# Substitutions in a nanobody modelled against a Sinomicrobium copper chaperone

The target was a copper chaperone from Sinomicrobium, possibly a single domain of it.

Target sequence: MKKEIPAIVEIFRTDITDPVRADICALVLSRHFPHAGIDFDLEDTDHILRIEDSDIDPEGIISVLKSMGITGDLL

Starting nanobody, numbered sequentially along the chain: QVQLQESGGGLVQAGGSLRLSCAASGSDASLLFVTWYRQAPGKQREWVATMVLDNLTYYASSVEGRFTLSRDNAKNTVYLQMNSLKPEDTAVYYCNLFYKSKDYWGQGTQVTVSS

Predicted complex (target, then binder):
């Protein structure tokens, strides 16, 4: 049975252009935010990171990105 | 400017071991996102392993259990320990650093595994 969970979506611009780097970044983010849905759209010129969760801390997301040397901005 | 230098490649018999080094020099280079790739003749470049932060490591399934990443922060160097080498591991190995929105690559180091 599918559980109804209210979701918030936040969109970030990143400097990630490589699919391998995106996959690794998603794994690291999942360690910090284990319930989050994490998707990249690298075709977009902003190299979009999409986070979906019941609650999102945008500063926390940006801090994790920064610890990996990745630039992220909330859109 | 950041410069990367790979070393430690060579000729080794199957079952043997090699340790590759990726040393960073130049300005204020932090080795926070370092990836090893390899490319055999006539094949596309293949992801091998990635070290993120100081201690998070990820490996391609073909090398997991045989290859181990480590680092020496005093030398600003990341190592790829390659054990139980197989002829299929024969390739030029490249180190990549992602730093300040740019990719930095070394020139590569040849690994040849003979049977």
């Amino acid at each position: 049975m599918k559980k109804e969970i209210p979701a918030i979506v936040e969109i970030f611009r990143t400097d990630i252009t490589d699919p391998v780097r995106a996959d690794i970044c998603a794994l690291v983010l999942s360690r910090h935010f284990p319930h989050a849905g994490i998707d990249f759209d690298l075709e977009d010129t902003d190299h979009i990171l999409r986070i979906e969760d019941s609650d999102i801390d945008p500063e926390g997301i940006i801090s994790v990105l920064k610890s990996m040397g990745i630039t992220g901005d909330l859109l | 400017q950041v410069q990367l230098q790979e070393s430690g490649g060579g000729l080794v018999q199957a079952g043997g071991s090699l340790r590759l080094s990726c040393a960073a020099s130049g300005s204020d280079a932090s080795l926070l996102f370092v990836t090893w790739y390899r490319q055999a003749p006539g094949k596309q470049r293949e992801w091998v392993a990635t070290m993120v932060l100081d201690n998070l490591t990820y490996y391609a399934s073909s090398v997991e259990g045989r290859f181990t990443l480590s680092r020496d922060n005093a030398k600003n160097t990341v190592y790829l320990q390659m054990n139980s080498l197989k002829p299929e591991d024969t390739a030029v190995y490249y180190c990549n650093l992602f730093y300040k929105s740019k990719d930095y690559w070394g020139q590569g180091t040849q690994v040849t595994v003979s049977s």

All structures and outcomes here were predicted by computer, and none was measured.

## 1. T50A and F98T

In the nanobody's CDR2, Thr50 rested against target Ile24, while Phe98 in CDR3 lay against target Asp15 and Arg21. With both substituted, predicted affinity fell far below the baseline, here the starting design. The mutant had no reliable pose. Both new side chains were smaller and probably left gaps, although their effects could not be separated.

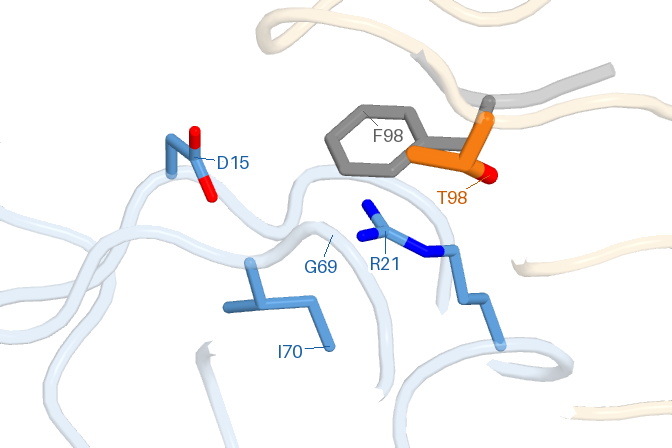
F98T beside target Asp15, Arg21, Gly69 and Ile70, with the old side chain gray, the new one orange and target residues blue. Only one of the repeated predictions is pictured each time, with dashes for its possible hydrogen bonds; the description keeps to bonds found in a majority of the models.

## 2. L32Y, L53N, S101G and D103F

Leu32 (CDR1) grazed target Ser67, Met68 and Gly69, and Leu53 (CDR2) packed against the first two. In CDR3, Ser101 hydrogen-bonded to target Asp15 and Asp103 formed a salt bridge with target Arg21. The modelled interface deteriorated severely, leaving no dependable pose. Glycine and phenylalanine could not reproduce those polar interactions, but any of the four substitutions might have contributed.

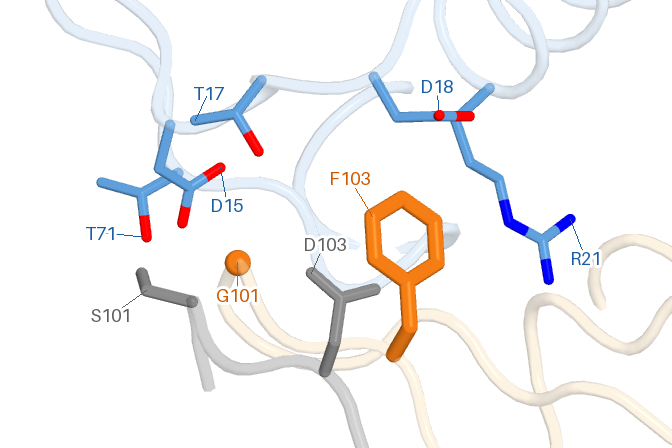
S101G and D103F near target Asp15, Asp18 and Arg21.

## 3. D103Y

This mutant replaced only Asp103, the salt-bridge partner of target Arg21. Predicted affinity was essentially unchanged, and the baseline was kept. Tyr103 packed against target Asp18 and Arg21 and hydrogen-bonded to Thr17 and the backbone of Asp18. Nanobody Phe33, Thr35 and Asn96 also gained hydrogen bonds involving target Arg21. These contacts apparently made up for the lost charge pair.

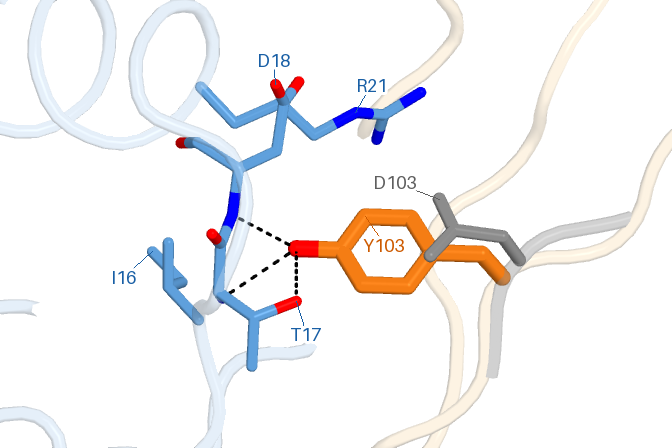
D103Y with target Thr17, Asp18 and Arg21.

## 4. L53N, L56D, N96Y and S101N

In CDR2, Leu53 contacted target Ser67 and Met68, and Leu56 brushed target Val28 and Arg31. In CDR3, Asn96 lightly touched target Arg21, and Ser101 bonded to target Asp15. Predicted affinity was far lower for this mutant, which could not be placed with confidence. Polar groups beside hydrophobic surface, or added bulk in CDR3, might have been responsible.

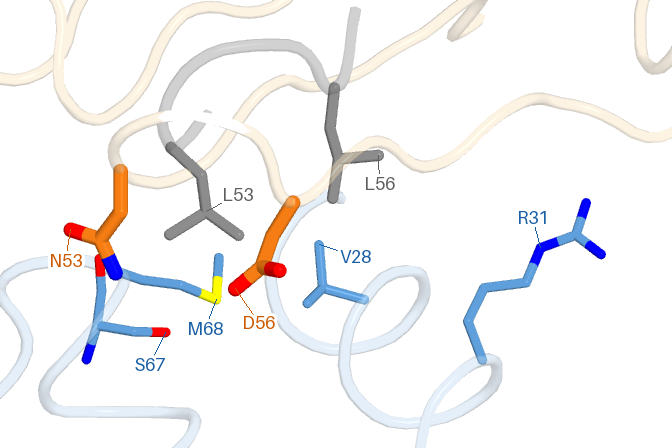
L53N and L56D near target Val28, Arg31, Ser67 and Met68.

## 5. F33Y

Phe33 in CDR1 sat among target Arg21, Ile24, Met68 and Ile70, bridging two helices. Adding a hydroxyl to its ring made predicted affinity fall steeply. No reliable pose emerged, suggesting that this largely hydrophobic site lacked room or a partner for the polar group.

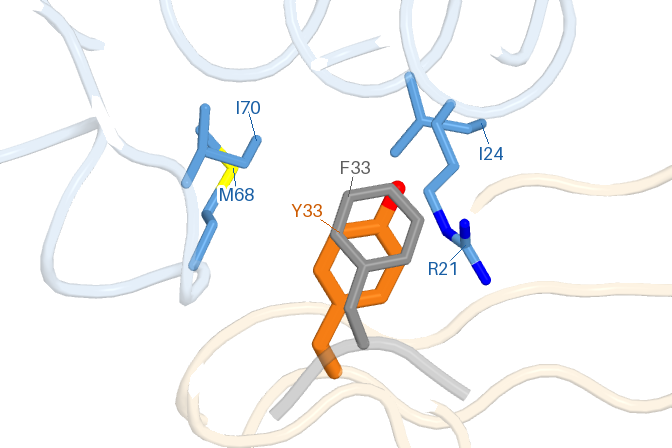
F33Y among target Arg21, Ile24, Met68 and Ile70.

## 6. L56I

Leu56, in marginal contact with target Val28 and Arg31, was exchanged for its isomer. The modelled interface deteriorated, and the pose became uncertain. Such light contacts did not explain the loss, though branching closer to the backbone might have disturbed CDR2.

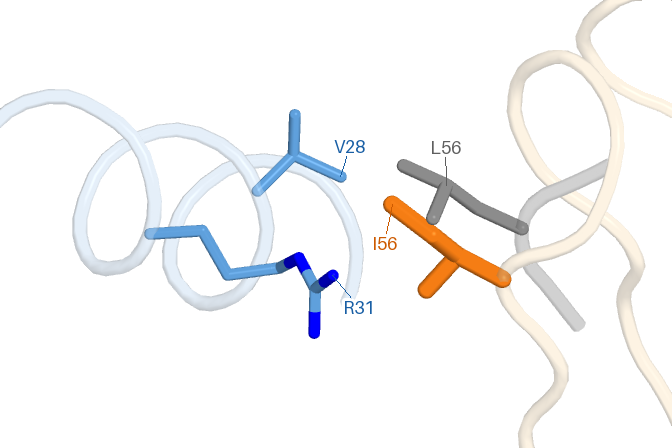
L56I beside target Val28 and Arg31.

## 7. F33T

Threonine replaced the ring that lay against target Arg21, Ile24, Met68 and Ile70. Predicted affinity was lower than the baseline's. The mutant lacked a trustworthy pose, plausibly because a short, partly polar side chain could not span the site.

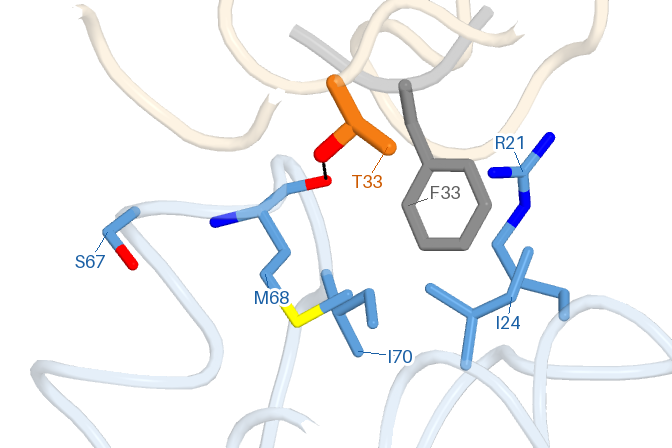
F33T with target Arg21, Ile24, Met68 and Ile70.

## 8. T50S, N96K, F98W and D103E

Thr50 contacted target Ile24. Asn96, Phe98 and Asp103 all met target Arg21, through a glancing touch, packing and a salt bridge respectively, and Phe98 also reached target Asp15. Predicted affinity fell sharply, and no convincing pose remained. Lys96 might have repelled the target's arginine, and Ser50 lacked a methyl group for packing, but neither was tested alone.

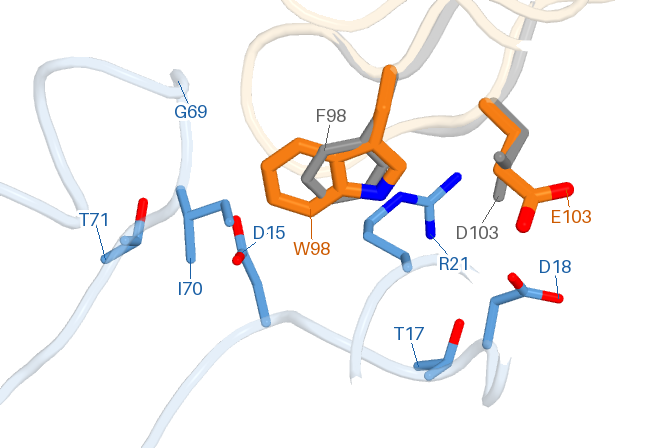
F98W and D103E laid onto the baseline pose, near target Asp15, Arg21 and Gly69.

## 9. S101H

Ser101 both packed against and hydrogen-bonded to target Asp15. With histidine in its place, the modelled interface deteriorated greatly. The mutant had no confident placement. Histidine can donate a hydrogen bond, but its ring was probably too large to keep serine's close geometry.

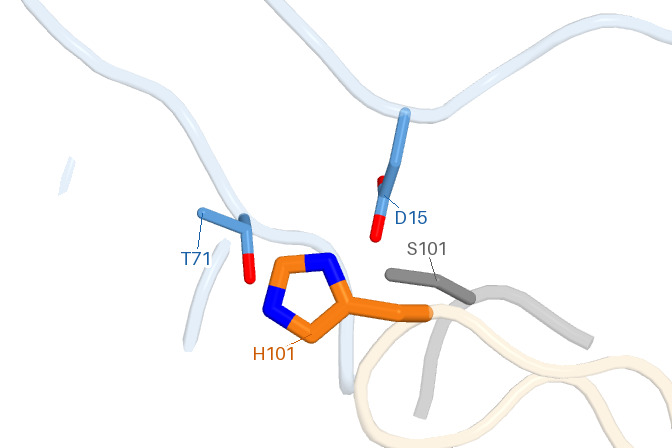
S101H near target Asp15 and Thr71.

## 10. F33W

This substitution enlarged the aromatic side chain facing target Arg21, Ile24, Met68 and Ile70. Predicted affinity fell. Trp33 nevertheless kept all those partners and added target Cys25, while nanobody Val52 reached target Val28. The contacts did not explain the decline, but with smaller, larger and more polar replacements all losing ground, the site seemed closely matched to phenylalanine.

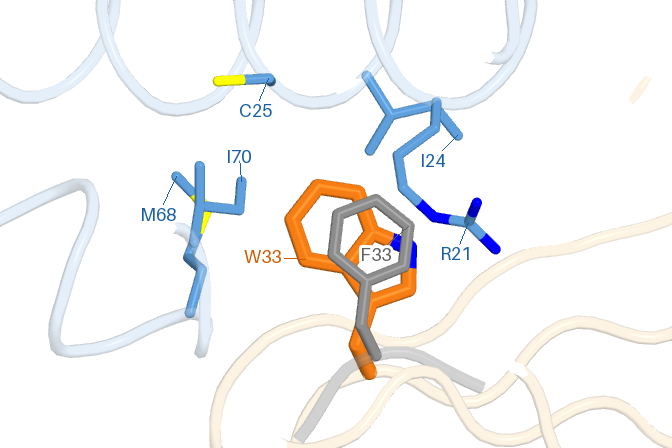
F33W among target Arg21, Ile24, Cys25, Met68 and Ile70.

## 11. L32I, F33L, Y58R and D103S

Leu32 skimmed target Ser67 to Gly69, Phe33 occupied its site between the helices, Tyr58 (CDR2) covered target Ile24 and Leu27, and Asp103 paired with target Arg21. The mutant's predicted affinity was much lower, and its pose was unresolved. Removing two aromatic rings probably cost hydrophobic packing, although no single substitution could be blamed.

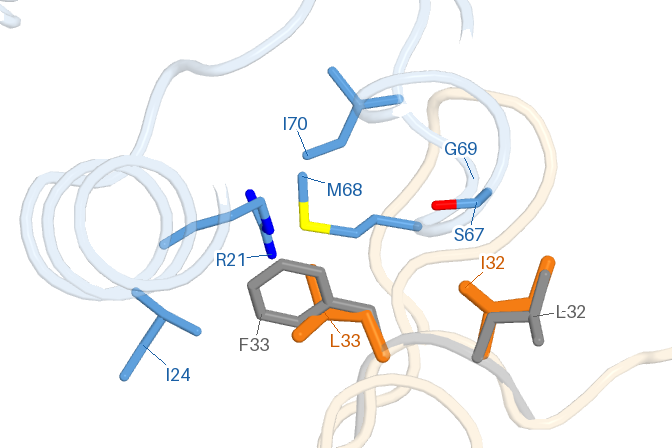
F33L and L32I laid onto the baseline pose, near target Ile24, Met68, Gly69 and Ile70.

## 12. F98W and K102R

Phe98 lay against target Asp15 and Arg21, whereas Lys102, also in CDR3, had no lasting target contact. Predicted affinity rose, and this mutant became the baseline. Trp98 retained both partners and added a hydrogen bond to the backbone of target Gly69, while Arg102 made no steady contact. The indole NH, a donor that phenylalanine lacks, offered a plausible explanation, though the pair was not separated. Mutant 8 had also carried Trp98, so its loss probably depended on its other substitutions.

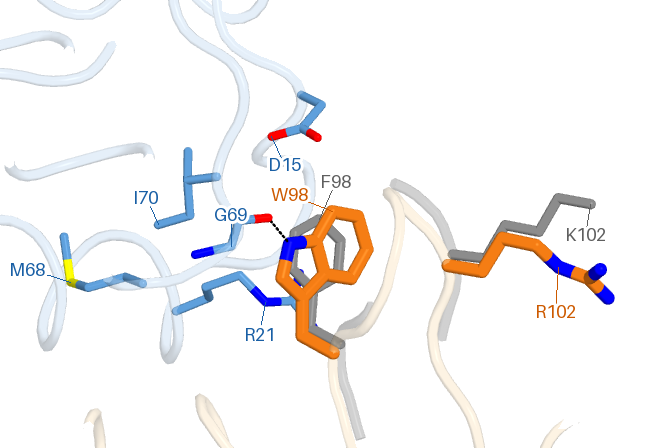
F98W and K102R, shown with target Asp15, Arg21 and Gly69.

## 13. L53I and S101N

Leu53 rested on target Ser67 and Met68, and Ser101 still bonded to target Asp15. Substituting both sent predicted affinity far below the new baseline, with no reliable pose. The earlier result with histidine cast suspicion on enlarging Ser101, but Ile53 could not be excluded.

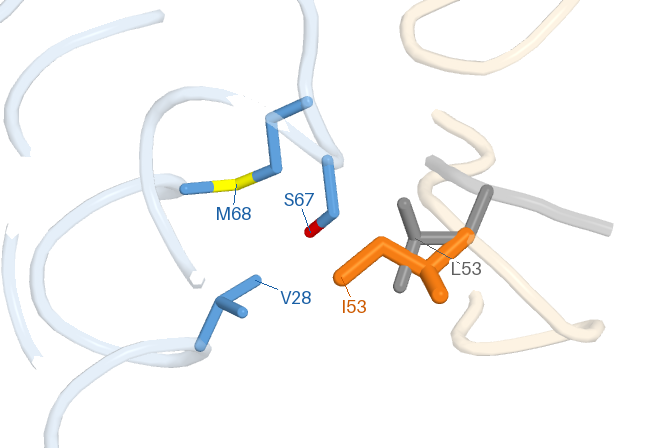
L53I near target Val28, Ser67 and Met68.

## 14. K100E

This substitution reversed the charge of Lys100, a CDR3 residue with no steady target contact. The modelled interface improved, and Glu100 was carried into the baseline. It had no steady partner either, so direct contacts did not account for the gain. Longer-range electrostatics or a change in loop preference were possible causes.

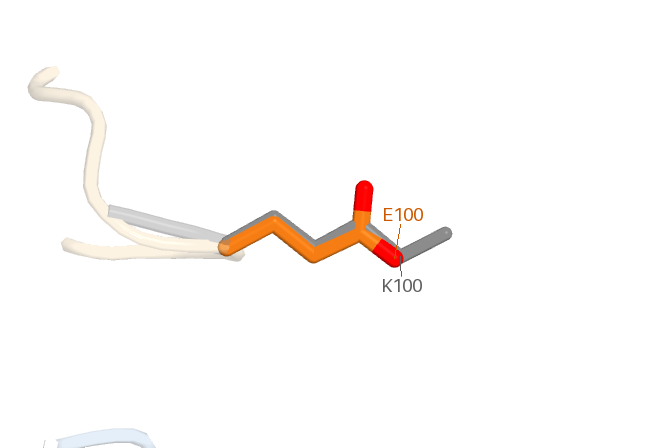
K100E, with no target residue close enough to be drawn.

## 15. D28G, A29V, L53G and Y58F

Asp28 and Ala29 in CDR1 made no persistent target contact. Leu53 lay on target Ser67 and Met68, and Tyr58 on target Ile24 and Leu27. Predicted affinity was higher, and all four substitutions entered the baseline.

Phe58 kept both partners and also reached target Val28 and Arg31, and nanobody Leu32 settled against target Gly69. Gly28 and Val29 remained without steady contacts, Gly53 only brushed target Ser67, and Trp98 lost its bond to target Gly69. Losing the hydroxyl may have let ring 58 lie more fully along the hydrophobic helix face, but that substitution was not isolated. Evidently neither the Leu53 side chain nor the Gly69 bond was indispensable.

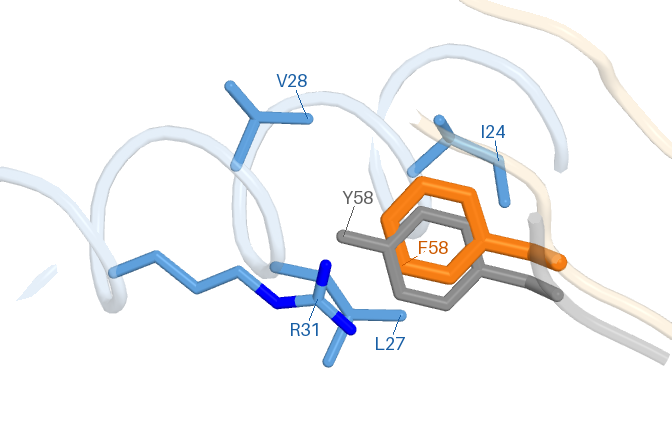
Y58F along target Ile24, Leu27, Val28 and Arg31.

## 16. S30R

Ser30 in CDR1 had no regular contact with the target. Predicted affinity stayed about level with arginine there, and the baseline was retained. Arg30 likewise found no steady partner, consistent with a position outside the interface.

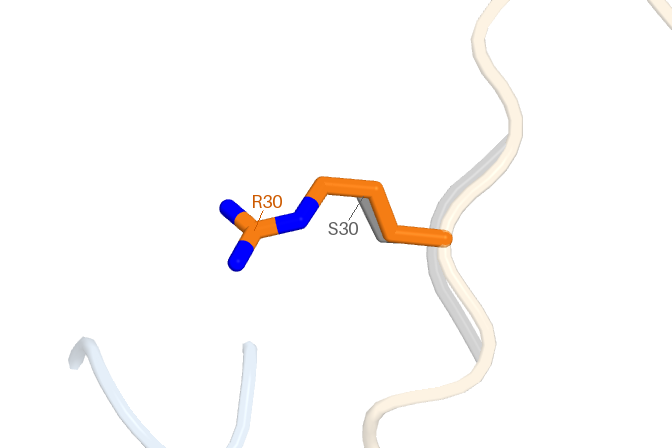
S30R, with no target residue near enough to be shown.

## 17. F33Y and S101D

Phe33 still contacted target Arg21, Ile24, Met68 and Ile70, and Ser101 still bonded to target Asp15. The modelled interface deteriorated drastically, and no dependable pose was found. F33Y alone had already been costly in the starting design, and Asp101 may have added repulsion from the target's aspartate.

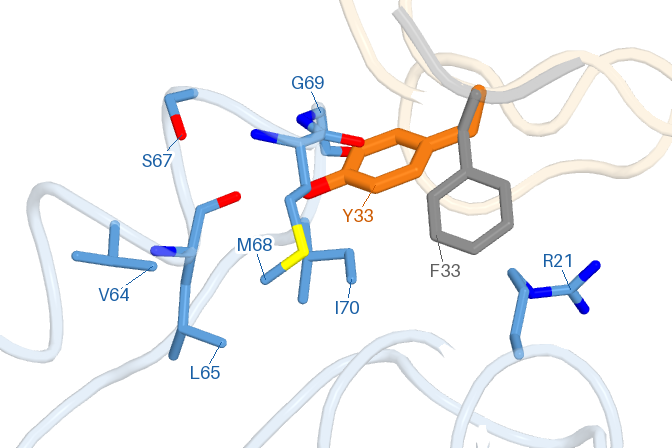
F33Y laid onto the baseline pose, near target Arg21, Met68 and Ile70.

## 18. L32I

Leu32 now packed against target Gly69. Isoleucine left predicted affinity about the same and was not adopted. Ile32 contacted target Met68 instead, Trp98 regained its bond to the backbone of target Gly69, and Phe33 lost touch with target Ile70. These changes apparently offset one another.

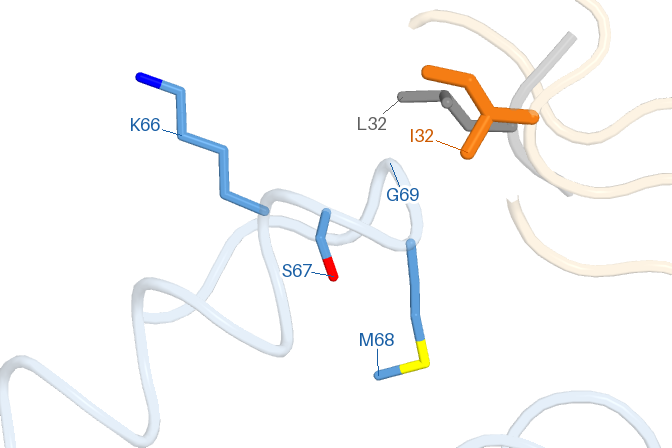
L32I beside target Ser67, Met68 and Gly69.

## What the predictions favored

The best design was mutant 15, which carried D28G, A29V, L53G, Y58F, F98W, K100E and K102R. Its predicted affinity was far higher than the starting design's, although its interface was modelled with only moderate confidence.

Final sequence: QVQLQESGGGLVQAGGSLRLSCAASGSGVSLLFVTWYRQAPGKQREWVATMVGDNLTFYASSVEGRFTLSRDNAKNTVYLQMNSLKPEDTAVYYCNLWYESRDYWGQGTQVTVSS

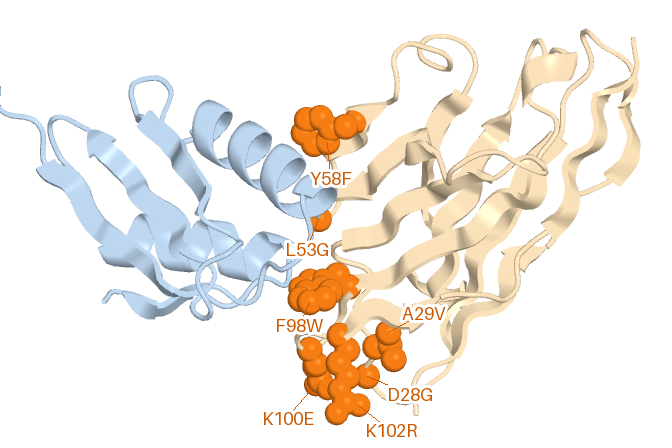
The final complex, with the target pale blue, the nanobody pale orange and side chains that differ from the start as orange spheres.

The predictions favored hydrophobic coverage of the target's two helices. Nanobody Phe33 spanned target Arg21, Ile24, Met68 and Ile70, and Phe58 covered target Ile24, Leu27, Val28 and Arg31. Around them, framework Trp47 met target Val20 and Ile24, while Thr50, Val52, Leu56 and Leu32 met target Ile24, Met68, Val28 and Gly69 respectively.

At target Asp15, the models favored a small hydrogen-bond donor, Ser101, alongside Trp98, which in the final design also bonded to that aspartate and packed against target Arg21. This arginine accepted either a salt bridge from Asp103 or a rearranged network with Tyr103. Away from direct contact, glutamate was preferred to lysine at nanobody position 100.

The predictions argued against tyrosine, threonine or tryptophan at nanobody position 33, isoleucine at 56 and histidine at 101. Every other replacement of Ser101, and both truncations of Thr50, also appeared only in mutants with far lower predicted affinity, though always alongside other substitutions.